Q: How can a nanobody grip a site where hydrophobic strand residues lie beside charged helices and polar loops? The target is a Fusobacterium histidine kinase, possibly just one domain of it.

Target: MMIGIFNKTEITVHLAQEYLDFPMVSRSLARRILSNIDKFKVVFLDFENIETIGQGFADEIFRVFKNKHPEISVIPLNTNEEIDFMIKRATNTKF

Starting nanobody: QVQLQESGGGLVQAGDSLRLSCAASGRLSNVYFMGWFRQAPGKEREFVAGIDLSTDTTHYADFVKGRFTISRDNVKNTVYLQMNSLKPEDTAVYYCAAFDLLDPGSSSRSNPYWGQGTQVTVSS

Backbone model:
């Protein structure tokens, strides 16, 4: 499966719209989101209207996936302070 | 807070080159990604190029087709966009953006931070 990255670099995922009624808490939801984006190089994850995320969700996206795919940049948008805290915790404060 | 100042825009002819600069200042320790976006009149702002500051990985929109190069100078806290082989469809206001994460306990968010923009006009 080689074609997606070849033809398009970036995607924006509007989490509240595209995953309506899914709480952002589990690794399995994180993996579902990631399976739709692994062919892109820059992923803007839009957290508008998302109040909280789970530790497993954040870990799967911002640590596990990042370690497997350091060539892909996942960029959270419209986060609040709690979401940013969970992201920083997952990345082990490498910033 | 992060402040961004773009420079280097101007009026050029098709085929010419320009180098845009984006000087960053303020609290940069939480900035993890910087990039360039552009907006033509009546159109939405669109991604052009970016650099992941944690991995130094660079990214380019498909329309760039190898014509633009993003780079950075960590000493000057400046990101550059070298634009070669410019076309009239590259005419737009170019914005620098910086993406950060808030410290715990912050109650508001400004993400990304945007510069004021610099006009690039390419005549045929």
């Amino acid at each position: 499966m080689m074609i997606g990255i070849f033809n398009k670099t970036e995607i924006t995922v509007h989490l509240a719209q595209e995953y309506l009624d899914f709480p952002m808490v589990s690794r399995s939801l994180a993996r579902r989101i990631l399976s739709n984006i692994d062919k892109f190089k820059v992923v803007f994850l839009d957290f508008e209207n998302i109040e909280t995320i789970g530790q497993g969700f954040a870990d799967e996206i911002f640590r596990v996936f990042k370690n497997k795919h350091p060539e892909i940049s996942v960029i959270p948008l419209n986060t609040n302070e709690e979401i940013d805290f969970m992201i920083k915790r997952a990345t082990n404060t490498k910033f | 807070q992060v402040q961004l100042q773009e420079s280097g825009g101007g009026l050029v002819q098709a085929g010419d080159s320009l180098r845009l600069s984006c000087a960053a200042s303020g609290r940069l320790s939480n900035v993890y990604f910087m990039g360039w976006f552009r907006q033509a009149p009546g159109k939405e702002r669109e991604f052009v190029a970016g650099i992941d500051l944690s991995t130094d990985t660079t990214h380019y929109a498909d329309f760039v087709k190898g014509r633009f190069t993003i780079s950075r100078d960590n000493v000057k806290n400046t990101v550059y966009l070298q634009m070669n082989s410019l076309k009239p469809e590259d005419t737009a206001v170019y914005y620098c953006a910086a993406f950060d994460l808030l410290d715990p306990g912050s109650s508001s968010r400004s993400n990304p931070y945007w510069g004021q923009g610099t006009q690039v006009t390419v005549s045929s």

A: It has to cover the target's F44, I75 and L77 while accommodating charges such as K66, D84 and K88. All structures and binding effects here are predicted, not measured. Numbering runs sequentially along each chain, with no antibody scheme.

Q: What does D52N do in the nanobody's CDR2?

A: Computed binding goes down. Asparagine keeps the hydrogen bond to target S73 but loses the packing there and the salt bridge to target K66, so charge may matter. The starting design remains the running best.

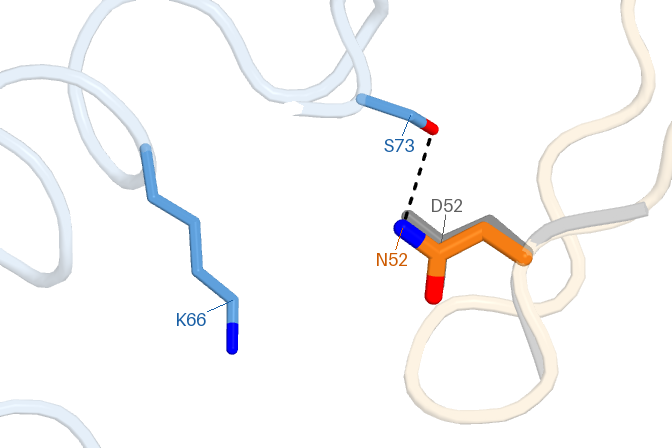
D52N near target K66 and S73, with the old side chain gray, the new one orange and target residues blue. Dashes in these pictures mark polar contacts in a single prediction; only those that persist from model to model count as bonds in the text.

Q: And F33M, in CDR1?

A: It is computed to be strongly unfavorable and is dropped. Phenylalanine rests against target S73 and I75, while the mutant has no reliable pose. Flexible methionine may be a poor substitute for a flat ring.

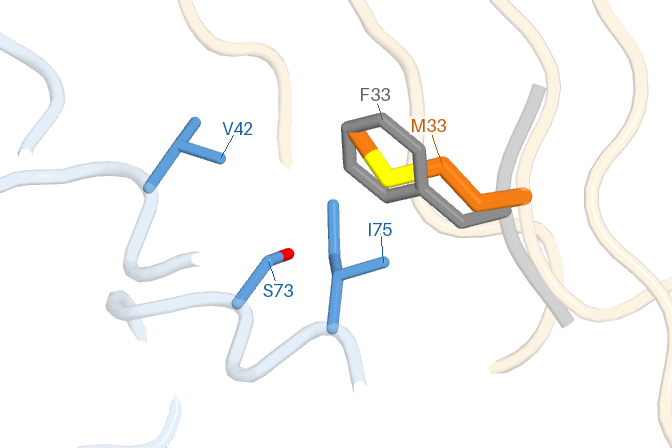
F33M with target V42, S73 and I75.

Q: What about L101A, in CDR3?

A: Computed binding goes up, making this the running best. Leucine contacts target D84, I87, K88 and F95, whereas alanine only grazes D84, which hardly explains a gain. The benefit may lie elsewhere: binder R109 now hydrogen-bonds to the target backbone at F47 and I50.

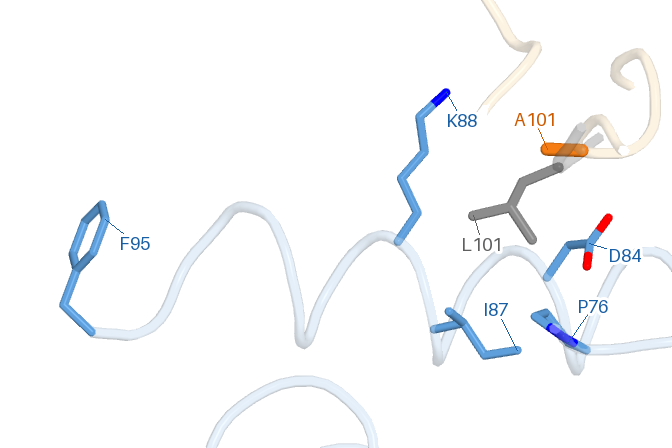
L101A with target P76, D84, I87, K88 and F95.

Q: How does Y32I fare in CDR1?

A: The edit is computed to be favorable and joins the running best. Isoleucine still lies against target I75 and P76, though it cannot make tyrosine's hydrogen bond to the P76 backbone. The nanobody shifts, bringing its F33 onto target F44 and pairing its A101 backbone with target N78. That repositioning may outweigh the lost bond.

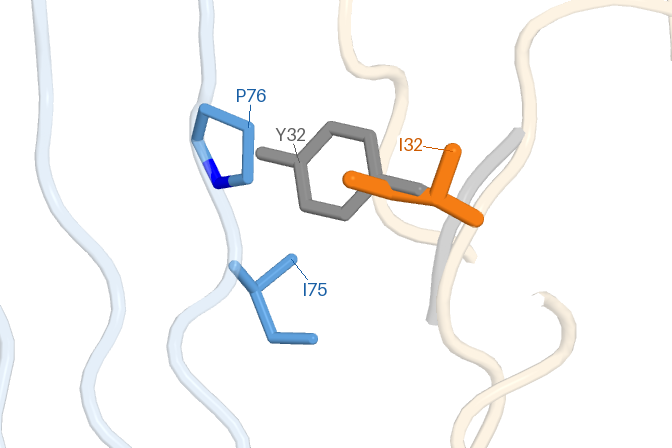
Y32I with target I75 and P76, the old binder overlaid on the new pose.

Q: What happens with H59N/F99R/A101R?

A: Computed binding goes down sharply, and the edits are discarded. Binder H59 had contacted target K41, V42 and S73, F99 had covered target F44 and L77, and A101 had paired with the target backbone at N78 and T79. No dependable pose remains. Arginine on a hydrophobic patch could be costly, but no single edit can be blamed.

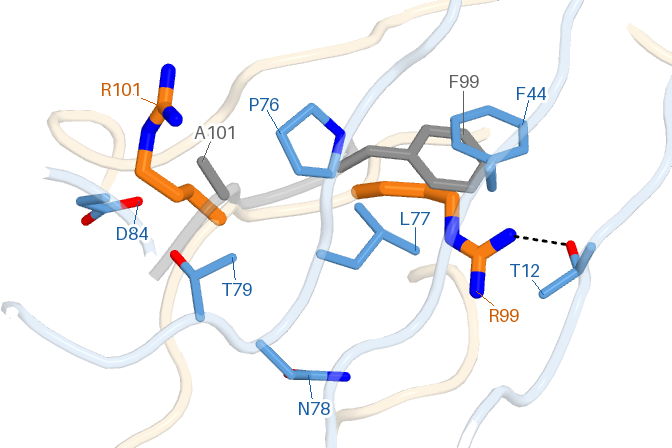
A101R and F99R with target T12, F44, P76, L77, N78, T79 and D84.

Q: And F99W/A101I, both in CDR3?

A: This pair is computed to be very unfavorable, so the running best stands. Tryptophan adds target I75 to its F44 and L77 contacts, and isoleucine reaches target D84 and K88. But the pose moves, and backbone bonds to target N78 and T79 disappear. The added bulk may displace the loop, though either edit could be responsible.

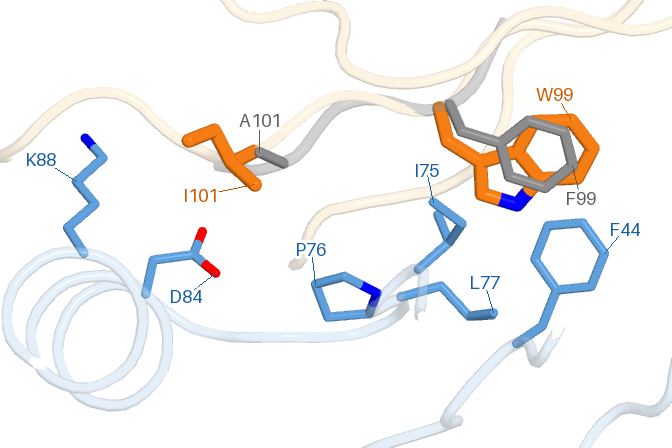
A101I and F99W with target F44, I75, P76, L77, D84 and K88, the old binder overlaid on the new pose.

Q: What does T57I do in CDR2?

A: Computed binding is essentially unchanged, and the edit is set aside. Threonine brushes target S73, and isoleucine brushes P70, E71 and S73. Such glancing contact probably buries little surface.

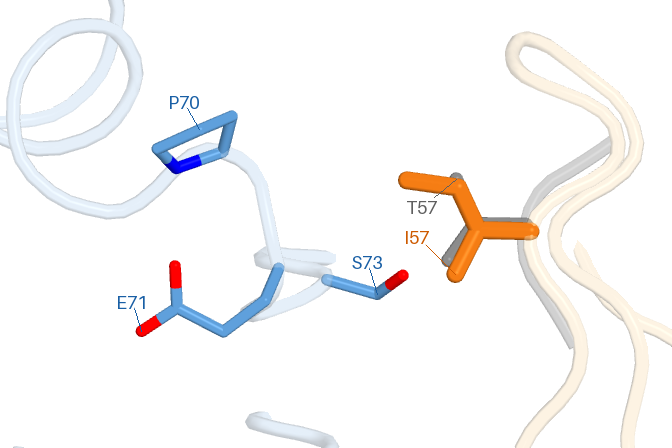
T57I with target P70, E71 and S73.

Q: What about F33W?

A: Computed binding goes far down, leaving the running best as it is. Phenylalanine now sits on target V42, F44 and I75, and with tryptophan no convincing pose emerges. Taken with methionine, this suggests that shape matters here beyond hydrophobicity.

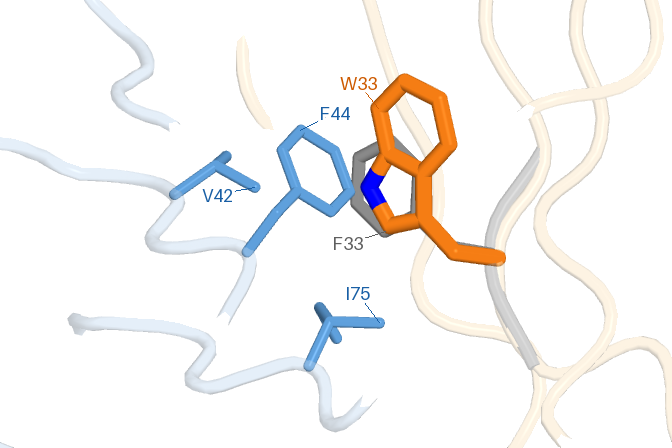
F33W overlaid on the earlier pose, with target V42, F44 and I75.

Q: And D52T?

A: It is computed to be highly unfavorable and is not kept. Aspartate touches and hydrogen-bonds to target S73, while the threonine mutant has no trustworthy pose. Threonine, like asparagine, lacks the charge, and its branched shape may also suit the serine poorly.

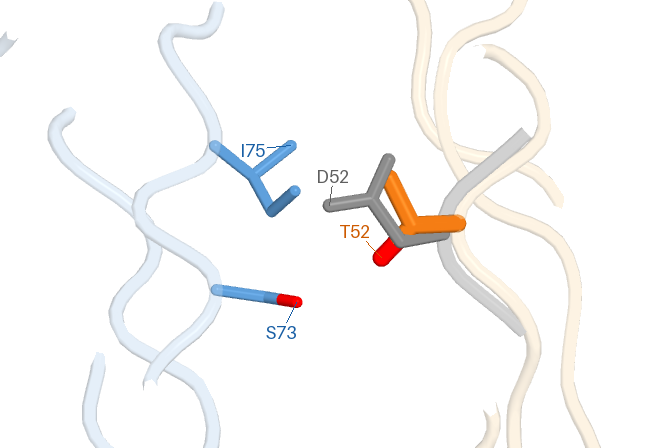
D52T overlaid on the earlier pose, with target S73 and I75.

Q: How does H59S fare in CDR2?

A: Computed binding goes down steeply, so histidine stays. Its ring lies against target K41, V42 and S73 and hydrogen-bonds to S73. Serine only skims target K41, V42 and E71, and the pose shifts. It seems too short for either job.

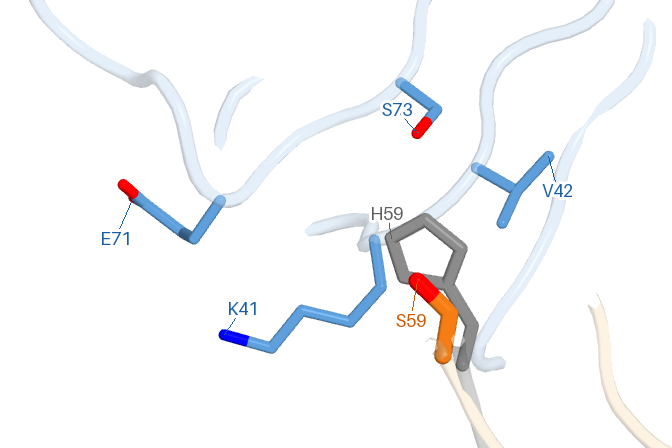
H59S with target K41, V42, E71 and S73.

Q: What comes of T57I/A101V?

A: Computed binding goes up, and both edits enter the running best. In a shifted pose, valine trades alanine's bonds to target N78 and T79 for packing on P76, D84, I87 and K88, plus a backbone hydrogen bond to K88. Binder I57 remains peripheral. Since T57I alone is neutral, valine probably drives the gain by covering nonpolar parts of the helix.

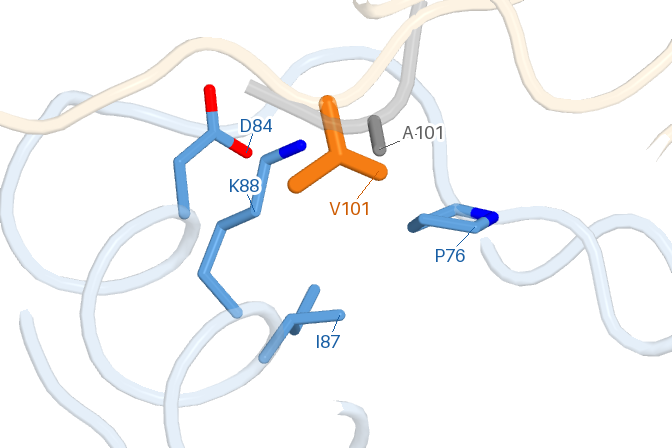
A101V with target P76, D84, I87 and K88, the old binder overlaid on the new pose.

Q: What if I32Y restores the tyrosine?

A: The reversal is computed to be strongly unfavorable, and isoleucine is retained. Tyrosine presses on target P76, where isoleucine lightly touches I75 and P76. Meanwhile, binder N30 loses its hydrogen bond to target K88, and binder F33 leaves target F44. The larger ring may unsettle its neighbors.

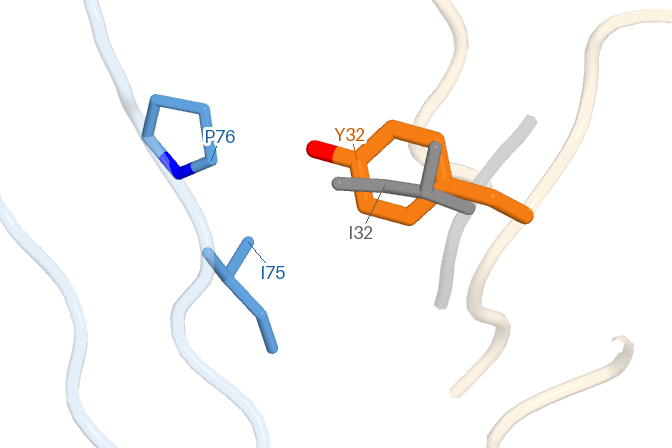
I32Y with target I75 and P76.

Q: And N30E/D52W, across CDR1 and CDR2?

A: Computed binding goes down heavily, and neither edit is kept. Binder N30 had bonded to target K88, and D52 to target K66 and S73. The mutant lacks a credible pose. The other substitutions at 52 make tryptophan a suspect, but the two effects cannot be separated.

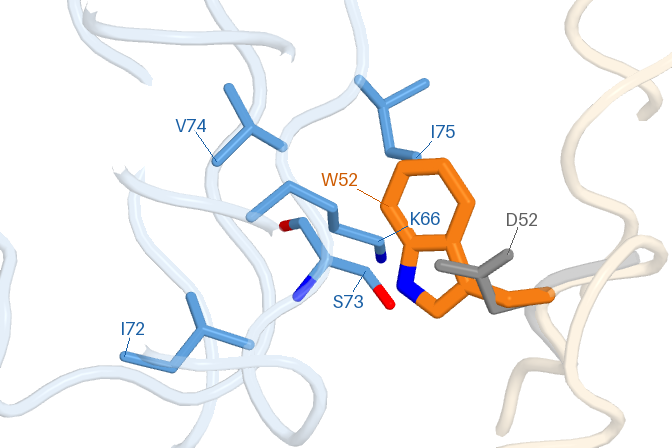
D52W overlaid on the earlier pose, with target K66, I72, S73, V74 and I75.

Q: What about F33W/L102I/N111L?

A: The combination is computed to be very unfavorable, so the running best holds. Binder F33 had covered target V42, F44, S73 and I75, the L102 backbone had bonded to target D84, and N111 to the target P76 backbone. No pose is reliable afterward. F33W is damaging alone, so this says little about the other edits.

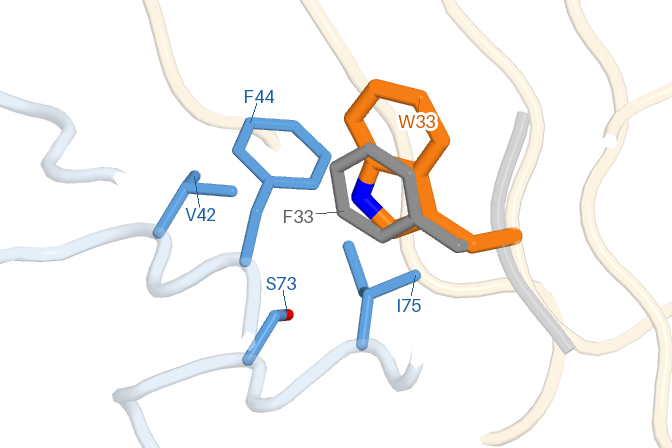
F33W with target V42, F44, S73 and I75.

Q: How does S54K/D100N/V101F fare?

A: Computed binding goes up, giving a new running best. Phenylalanine covers target P76, D84, I87 and K88, as valine does, without the backbone bond to K88. Binder 54 goes from grazing target K66 to grazing T91, and neither residue at 100 makes a lasting contact. Binder R109 gains bonds to the target F47 and I50 backbone, while salt bridges to target K66 and K88 vanish. The ring may cover the helix better, but no edit is isolated.

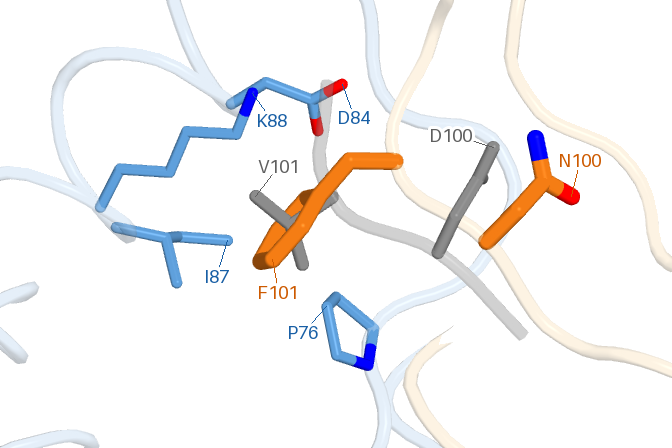
V101F and D100N with target P76, D84, I87 and K88.

Q: And F99I/S110R, in CDR3?

A: The pair is computed to be unfavorable and is left out. Isoleucine keeps phenylalanine's contacts with target F44, I75 and L77. Serine, however, has several hydrogen bonds to target N78 and T79, while arginine merely brushes N78. Losing that network is a plausible cause, though F99I may contribute.

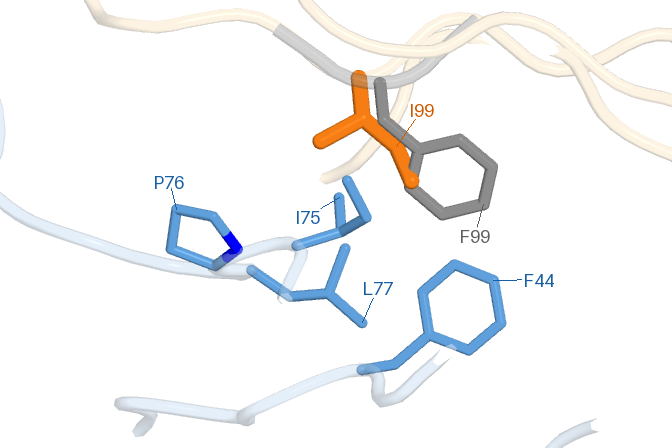
F99I with target F44, I75, P76 and L77.

Q: Which design is best overall?

A: The one carrying Y32I/S54K/T57I/D100N/L101F. Its computed binding is far above the start's, and its interface is predicted with confidence.

Final nanobody: QVQLQESGGGLVQAGDSLRLSCAASGRLSNVIFMGWFRQAPGKEREFVAGIDLKTDITHYADFVKGRFTISRDNVKNTVYLQMNSLKPEDTAVYYCAAFNFLDPGSSSRSNPYWGQGTQVTVSS

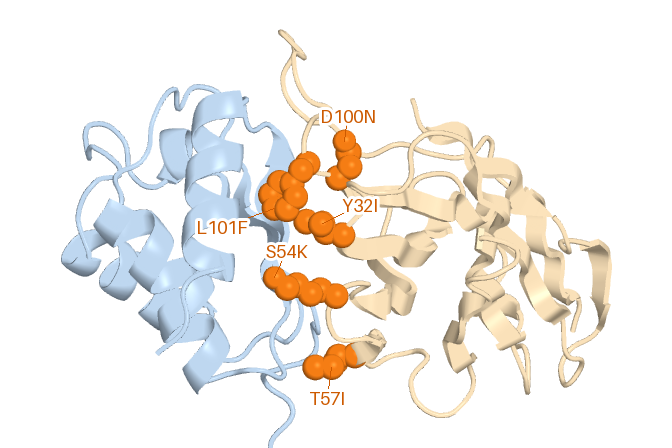
The final complex, with the target pale blue, the binder pale orange and side chains that differ from the start as orange spheres.

Q: What does this target want from a binder?

A: The predictions favor phenylalanines at binder 33 and 99 over the target's strands around F44 and I75, supported by framework F37 and F47. They favor D52 and H59 bonding to target S73, and isoleucine over tyrosine at 32. At 101, valine or phenylalanine suits the helix around target I87, though each arrives with other edits and size alone is no guide. Binder R109 and S110 supply hydrogen bonds around target N78 and T79.

The predictions argue against methionine or tryptophan at 33, asparagine or threonine at 52, and serine at 59. Arginine at 99, 101 or 110 also looks risky, though it appears only in combined edits.